# Editing a minibinder against a Chryseobacterium winged helix-turn-helix regulator

The target was a winged helix-turn-helix transcriptional regulator from Chryseobacterium.

Target sequence: MKSNADNNNRLLISDAPCLDTLKATVRLLSGKWKLQIITFLLEKGRTRFMDIQRGVRGISCKVLSKELQQMEQDCIVVRMESDPKLTIVEYELTEHGCTLKLLLLHITRWGEQHNKIITTTNP

Starting binder, 68 residues: MKRFTREEIEELFARIEDEYGEDLVKIIKNEGDELDSDAYEAALAKLPPEEREKFSRAFVDYMELIAQ

A model of the two together, with the target as the first chain:
């Protein structure tokens, strides 16, 4: 008898509400910059605005600010303002944002296998 | 800390220009999206430490205002 976990996983992918969630999640992470900012913060931790801008090559300050504001609204990033003595603005991933690490690892693993297939098929 | 208002940012920028010269404010207002971060940090380093920190925070708040 198949496990309930396997059945639920298959139903999540095939059901319309699960597909809508998948689409929304992909859209949430889409664009040129969000994954680069998230991976930077996963690696570096809490970082000053200008240090993020420098580390994410090619992003402008205006675009970085827009991306960070969107990710704050989505509870992925937090602007560090809790210390009354802190005058320098820093950003870090939220606890929720940090859970993206495993997801992104799996996406990367899939992409590595995909690239091997494409390179072998289209030398 | 509460974000600076637009009025507070403009007052700070005007004060910094008056006390320390135009270079820093010109860099952020004239270059827009294509600000050279090394030039910005070098100009920022000319300020006393307390002014550097205050300006840095106001700069981030300014970017939020103009990113709309």
């Amino acid at each position: 008898m198949k496990s309930n976990a396997d059945n639920n996983n298959r139903l999540l992918i095939s059901d319309a509400p699960c597909l809508d969630t998948l689409k929304a999640t992909v859209r949430l992470l889409s664009g040129k910059w969000k994954l680069q900012i998230i991976t930077f913060l996963l690696e570096k931790g809490r970082t000053r605005f200008m240090d993020i801008q420098r580390g994410v090559r090619g992003i402008s300050c205006k675009v970085l600010s827009k991306e960070l504001q969107q990710m704050e609204q989505d509870c992925i990033v937090v602007r560090m303002e809790s210390d009354p003595k802190l005058t320098i603005v820093e950003y870090e991933l939220t606890e929720h944002g940090c859970t993206l690490k495993l997801l992104l690892l799996h996406i990367t693993r899939w992409g590595e296998q995909h690239n091997k297939i494409i390179t072998t098929t289209n030398p | 800390m509460k974000r600076f208002t637009r009025e507070e940012i403009e007052e700070l920028f005007a004060r910094i220009e008056d006390e320390y010269g135009e270079d820093l404010v010109k860099i952020i207002k004239n270059e827009g999206d294509e600000l050279d971060s090394d030039a910005y940090e070098a100009a920022l380093a000319k300020l006393p430490p307390e002014e550097r920190e205050k300006f840095s925070r106001a700069f981030v708040d300014y970017m939020e205002l103009i990113a709309q």

The target's site combined a helical face with a strand-and-loop region, the wing. On the helical face, hydrophobic F49, M50 and C61 lay among polar and charged residues such as Q53, R54 and K62. The wing ran from about R79 to Y91 and included hydrophobic L86, I88 and V89. The binder approached through helices 3 and 4, the loop before helix 3, and its N-terminus.

All structures and binding effects described here were computed rather than measured. Each trial was made from, and compared with, the best design so far, called the incumbent.

## Trial 1: E41K+Q68L

Predicted affinity decreased with E41K+Q68L. Binder E41, in helix 3, had grazed target R48, M50 and R54, and lysine put a positive charge near target R54. At the binder's C-terminus, L68 merely exchanged one marginal contact for another. Repulsion was a plausible cause, though neither edit was tested alone.

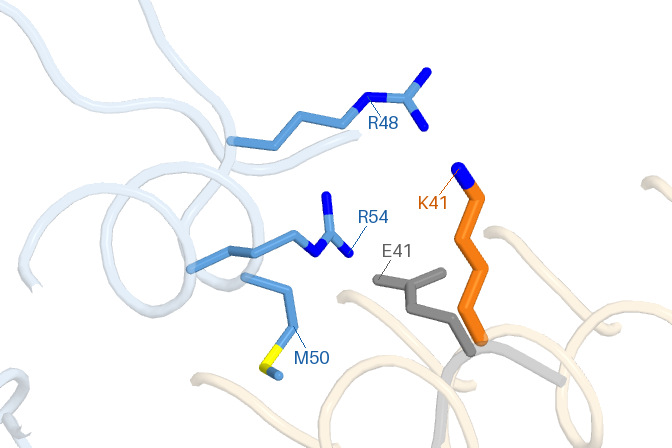
E41K beside target R48, M50 and R54, with the old side chain in gray, the new one in orange and target residues in blue. The close-ups each come from a single predicted structure, whose polar contacts are dashed; some don't hold up in repeat predictions, and the text doesn't count them.

## Trial 2: R3A+E53L

R3A+E53L left predicted affinity about unchanged, so the starting design stayed. Near the binder's N-terminus, alanine removed the salt bridges to target E72 and E81. In helix 4, E53 had touched target I88, whereas leucine covered target L86, T87 and I88 and formed a backbone hydrogen bond with T87. Better wing packing may have offset the lost charge pairs.

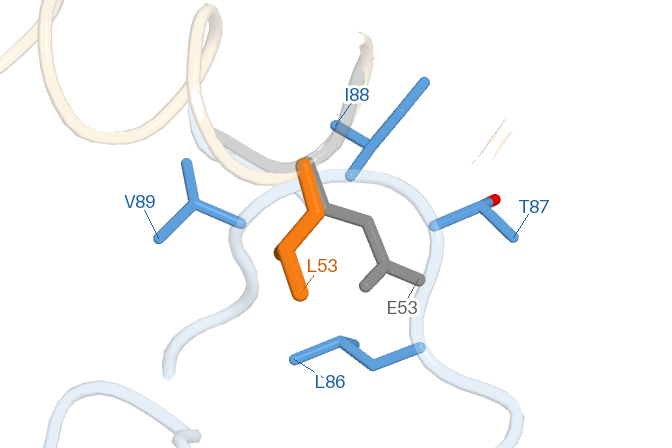
E53L near target L86, T87, I88 and V89, with the old binder superimposed on the new pose.

## Trial 3: E53V+R57N

E53V+R57N, both in helix 4, came out ahead in the prediction and became the incumbent. Valine spread the contact at position 53 from target I88 alone to K85 through I88. Binder R57 had simply rested against target V89, while asparagine hydrogen-bonded to the backbone of target P84, T87 and V89 and also touched I88.

An amide can both donate and accept hydrogen bonds, which suits exposed loop backbone, and valine suits the nonpolar side chains nearby. Either edit, or both, could have supplied the gain.

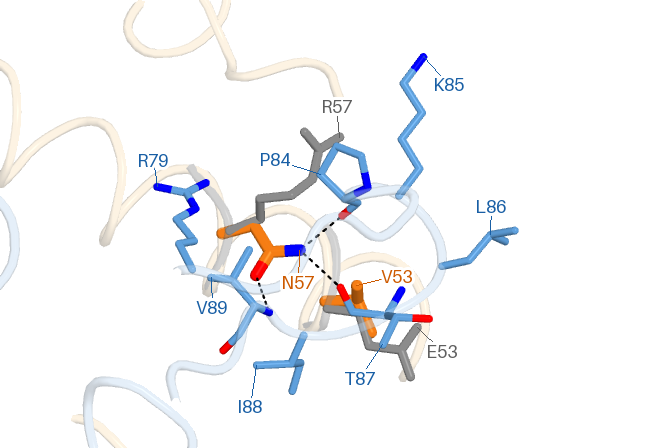
R57N and E53V beside target R79 and P84 through V89.

## Trial 4: S37A+V60E

With S37A+V60E, predicted affinity decreased sharply. Binder S37 in helix 3 had only brushed the target, while V60 in helix 4 had sat against target F49. The variant could not be placed reliably, so its contacts were unknown. Burying a carboxylate beside an aromatic ring would be costly, making V60E the chemical suspect.

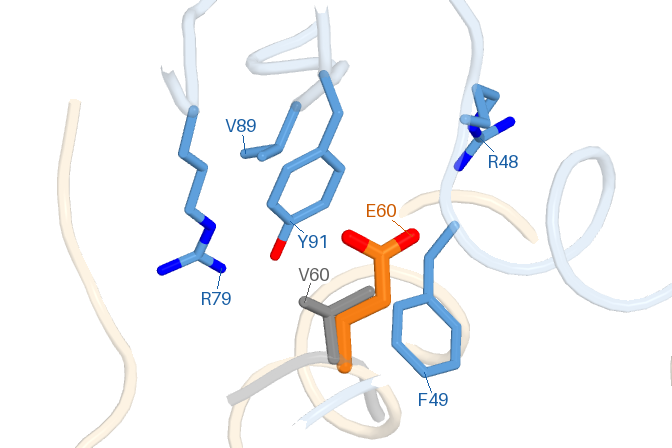
V60E with target R48, F49, R79, V89 and Y91.

## Trial 5: N57V

The N57V variant was expected to be a weaker binder. Valine still touched target V89, but its hydrocarbon side chain could not replace the hydrogen bonds to the wing's backbone. Binder M1 also lost contact with target S82 and P84. This single edit suggested that the amide was useful in this setting.

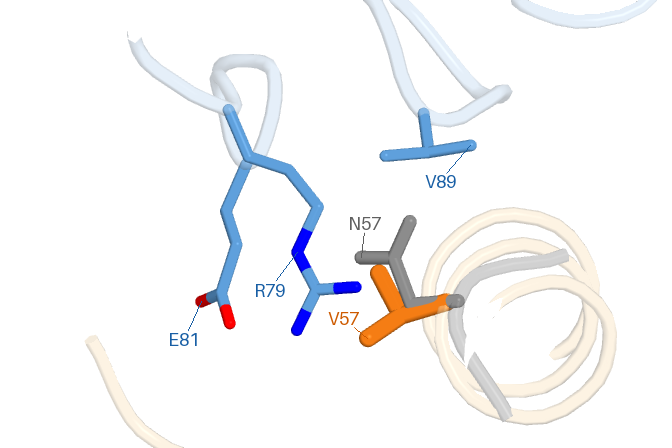
N57V near target R79, E81 and V89, with the old binder superimposed on the new pose.

## Trial 6: M1R+N57V

M1R+N57V came out about level in the prediction and was not kept. Binder V57 again lacked the hydrogen bonds, though it now touched target E81 as well as V89. Binder R1 touched only target E81, where methionine had reached E81 through P84. Compared with trial 5, M1R appeared to compensate for losing asparagine, but the contacts did not show how.

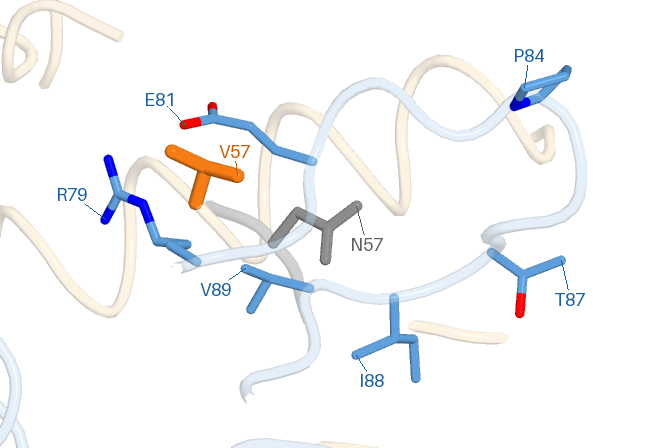
N57V among target E81, P84, T87, I88 and V89.

## Trial 7: V60R

V60R fell far behind in the prediction. The incumbent had valine against target F49, and with arginine no dependable binding arrangement emerged. Both charges had now been tried here, arginine alone and glutamate in a pair, with similarly large losses. The likely reading was that this spot needed a compact, nonpolar side chain.

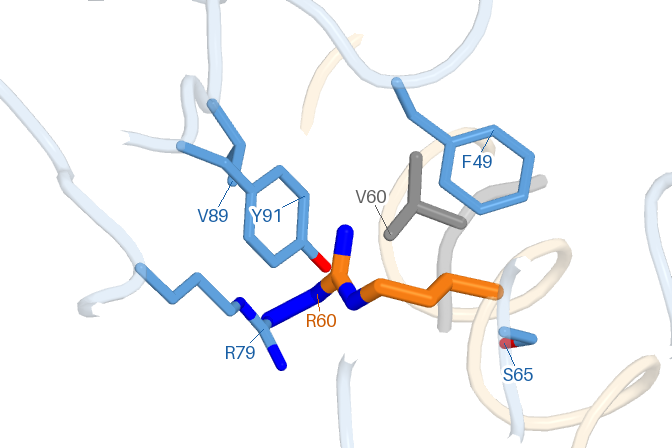
V60R with target F49, S65, R79, V89 and Y91.

## Trial 8: S37N

Predicted affinity increased with S37N, and the edit was carried forward. Serine had scarcely reached target M50, Q53 and R54. Asparagine hydrogen-bonded to the backbone of target M50 and to Q53 and R54, while lying against M50 and R54. Its longer side chain probably spanned a gap between helix 3 and these polar groups.

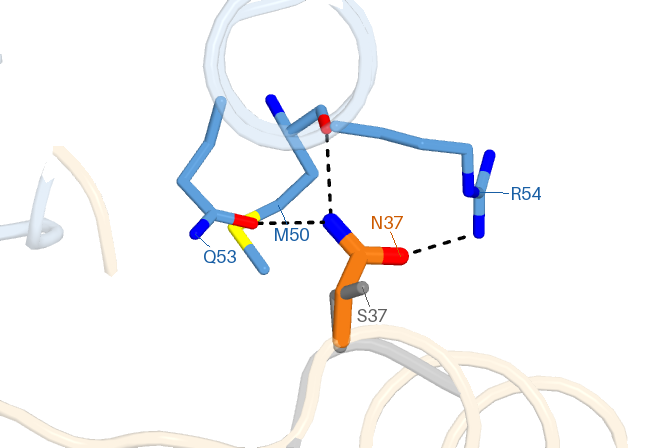
S37N facing target M50, Q53 and R54.

## Trial 9: I66L

I66L made little difference to predicted affinity, and the incumbent stayed. Near the end of helix 4, leucine settled against target K62, which isoleucine had only skimmed. Contact with a flexible lysine at the rim of the interface may have been worth little.

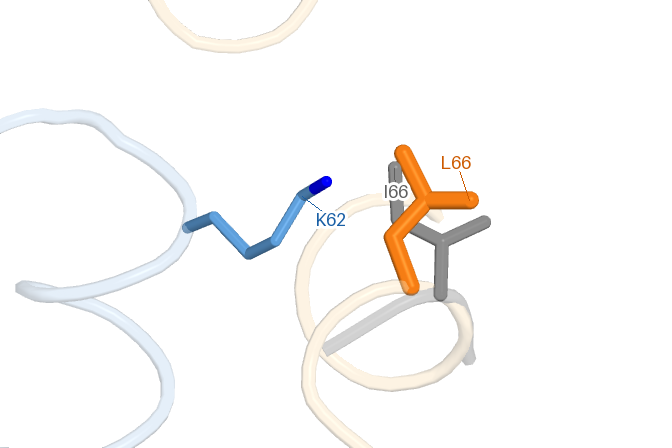
I66L next to target K62.

## Trial 10: K2I+R3S

The modelled interface deteriorated with K2I+R3S, in the binder's N-terminal loop. Position 2 was marginal before and after. Binder R3 had lain against target R79 despite their like charges, and serine touched target P84 instead. Removing that apparent repulsion brought no net benefit, perhaps because arginine's packing went with it, though K2I could also have contributed.

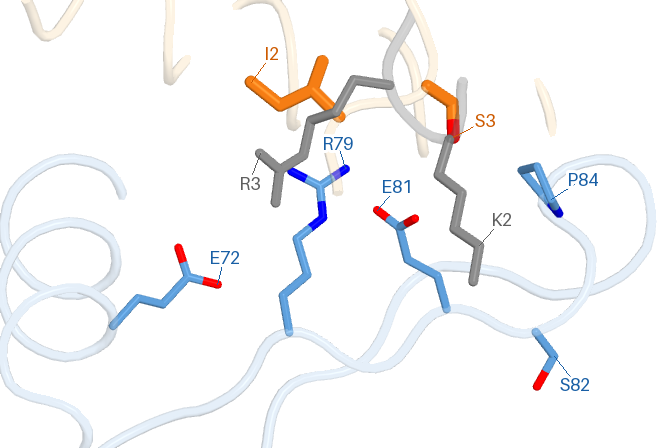
R3S and K2I near target E72, R79, E81, S82 and P84.

## Trial 11: N37E+E64Q

N37E+E64Q came out behind in the prediction. Binder E37 kept a hydrogen bond to target Q53 but lost those to R54 and the M50 backbone; unlike an amide, a carboxylate cannot donate to a backbone carbonyl. In helix 4, Q64 escaped the like charge of target E72 but gave up the salt bridge to target R79. Either loss could have mattered.

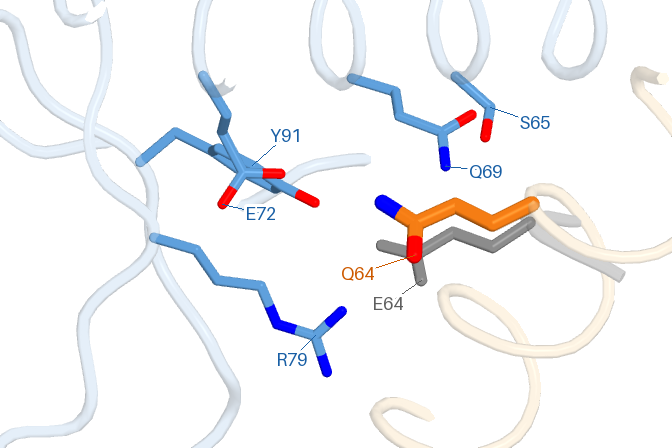
E64Q among target S65, Q69, E72 and R79.

## Trial 12: K2E+M63A

K2E+M63A was expected to give a weaker binder. Position 2 again made hardly any contact. Binder M63, in helix 4, had fitted against target F49 and C61, which alanine could scarcely reach. A gap over the hydrophobic patch seemed the likelier cause, although the charge reversal at position 2 was not tested separately.

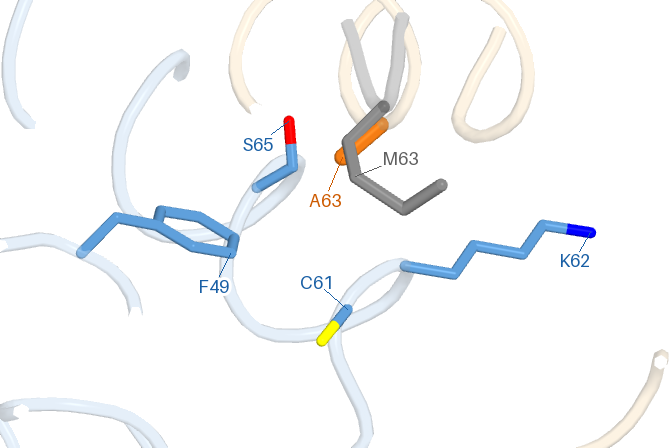
M63A opposite target F49, C61, K62 and S65.

## Trial 13: L35V+K54L

The modelled interface improved with L35V+K54L, and both edits joined the incumbent. In the loop before helix 3, valine kept leucine's contact with target C61. In helix 4, K54 had only grazed target P84, whereas leucine lay against target K85. Replacing a positive residue with a nonpolar one beside a lysine may have helped, but the two edits' shares could not be separated.

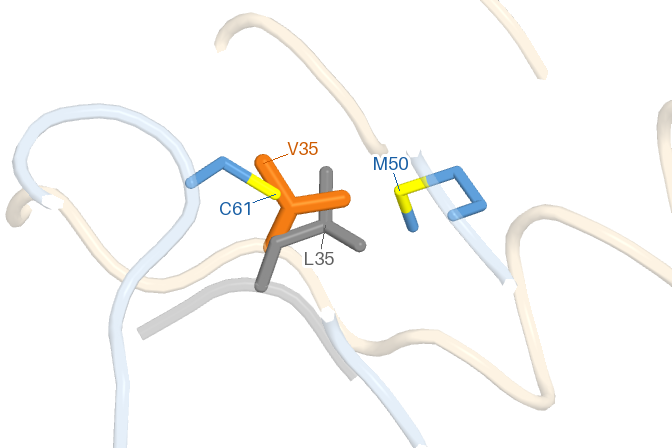
L35V beside target M50 and C61.

## Trial 14: L54F+F59K

L54F+F59K caused a large decrease in predicted affinity. Binder F54 still touched target K85, and K59 in helix 4 still met target F49, M50 and C61, as phenylalanine had. The partners were the same, but the chemistry differed: a charged group would have to shed water to occupy this nonpolar patch. That probably drove the loss, though L54F was not isolated.

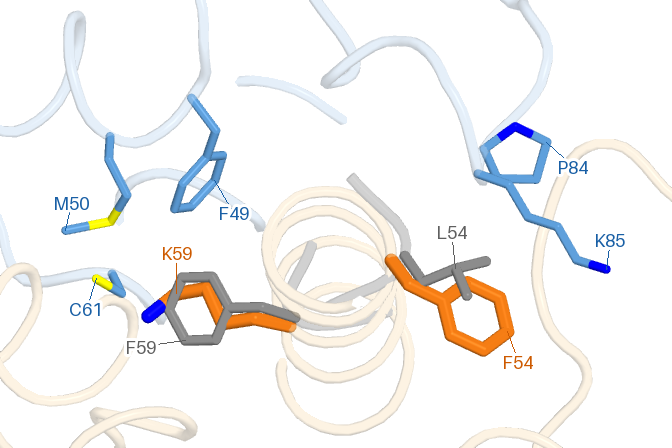
F59K and L54F with target F49, M50, C61, P84 and K85.

## Trial 15: E34S+E64K

The prediction put E34S+E64K behind the incumbent. Serine weakened the binder loop's contact with target S60. Binder K64 retained the contacts with target S65 and Q69 but replaced the salt bridge to target R79 with a pairing of like charges. Together with trial 11, this suggested a preference for an acid at position 64, although both trials included a second edit.

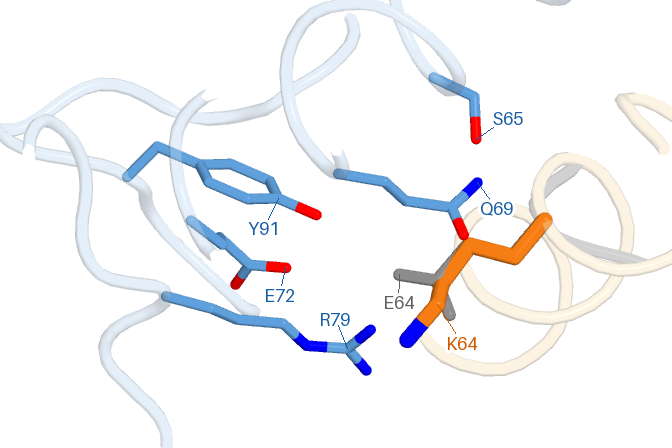
E64K among target S65, Q69, E72 and R79.

## Trial 16: E34A

On its own, E34A decreased predicted affinity. Glutamate had leaned on target S60, while alanine made no consistent contact. Binder M1 also slipped away from target S82 and P84. The longer side chain may have helped seat the loop, which would fit the preceding result with serine.

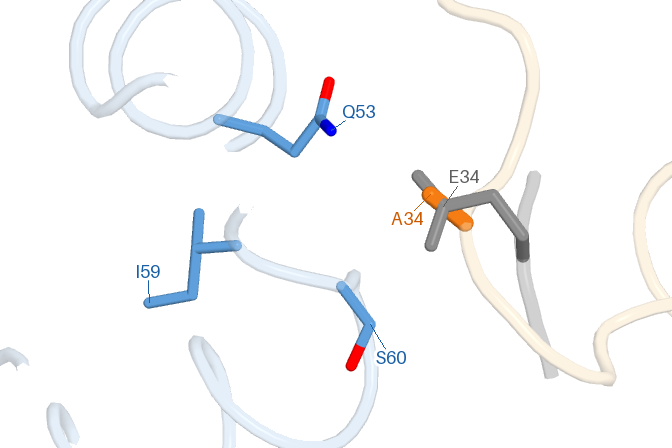
E34A near target Q53, I59 and S60.

## Trial 17: F59Y+I66M

With F59Y+I66M, the modelled interface deteriorated. Binder Y59 stayed against target M50 and C61 but lost F49, while position 66 remained at the fringe of target K62. The added hydroxyl may have shifted the ring within a patch poorly suited to polar groups, though an effect of I66M could not be excluded.

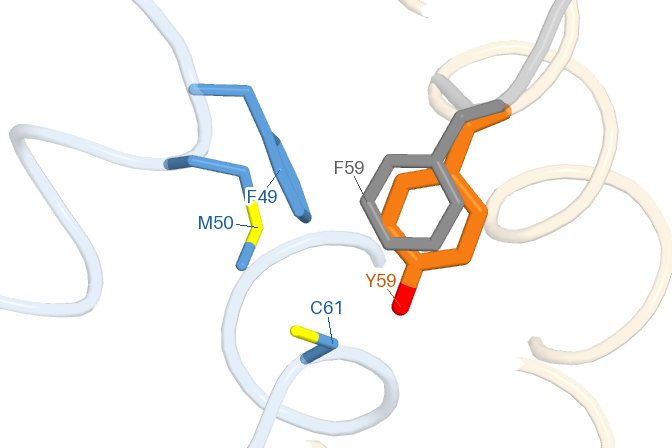
F59Y beside target F49, M50 and C61.

## Trial 18: E41D+I66L

E41D+I66L was predicted to make a weaker binder. In the incumbent, binder E41 formed a salt bridge with target R48. The shorter aspartate paired with target R54 instead, and binder N37 lost its hydrogen bonds to target R54 and the M50 backbone. Binder L66 again touched target K62. Since I66L had been neutral on an earlier incumbent, E41D was the probable cause, perhaps by disturbing its neighbour's bonds.

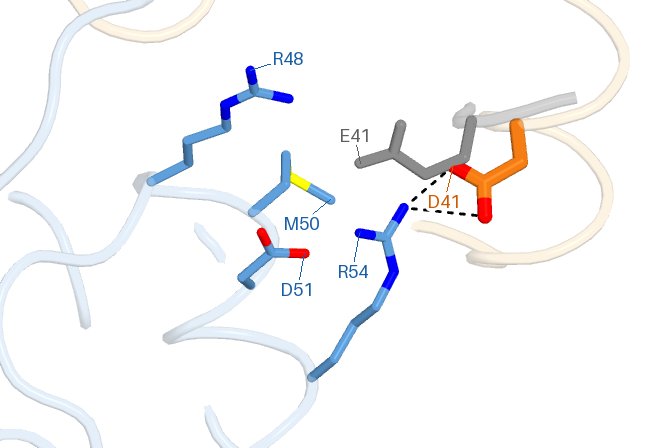
E41D with target R48, M50, D51 and R54.

## Trial 19: N37T+F59M

N37T+F59M came out far behind in the prediction. Threonine kept the hydrogen bond to target Q53 but not those to R54 or the M50 backbone. Binder M59 touched target F49 and M50 but no longer C61. Weakening both polar and nonpolar contacts on the same face may explain the size of the drop, with each edit's share unknown.

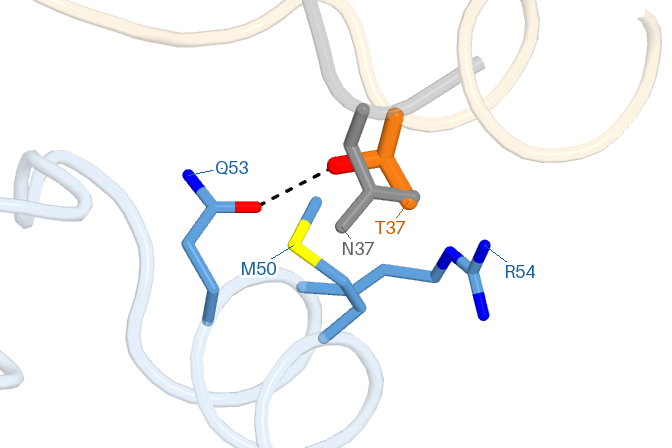
N37T facing target M50, Q53 and R54.

## The final design: L35V+S37N+E53V+K54L+R57N

The best design combined the edits from trials 3, 8 and 13. It was expected to be a much stronger binder than the starting design, and its interface was modelled with confidence.

Final sequence: MKRFTREEIEELFARIEDEYGEDLVKIIKNEGDEVDNDAYEAALAKLPPEERVLFSNAFVDYMELIAQ

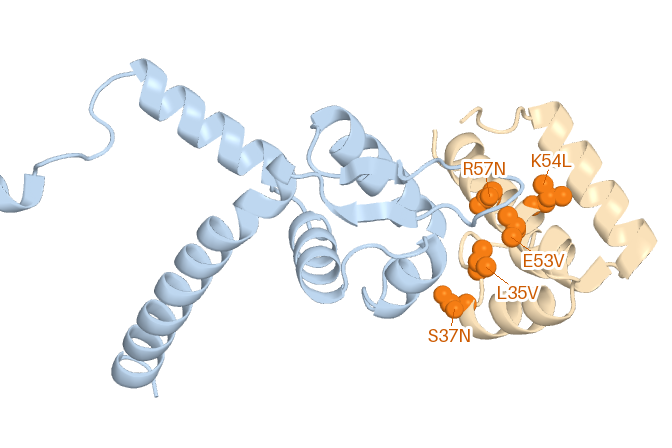
The whole final complex, with the target in pale blue, the binder in pale orange and side chains that differ from the start as orange spheres.

## What this target wants from a binder

Over target F49, M50 and C61, the predictions favored nonpolar binder residues: phenylalanine at 59, compact valine at 60 and long methionine at 63, with valine at 35 alongside. At the wing, they favored aliphatic residues at binder positions 53 and 54, although these, like V35, arrived in paired edits.

Around that core, they favored asparagine where target backbone was within reach, at binder 37 beside target M50 and at binder 57 against the wing. Glutamate was preferred at binder 34 near target S60 and, less certainly, at binder 41 and 64, opposite target R48 and R79 respectively.

Above all, the predictions argued against charge at binder positions 59 and 60. They also disfavored variants that put tyrosine or methionine at 59, shortened 34, 41 or 63, or removed the amide at 37 or the acid at 64.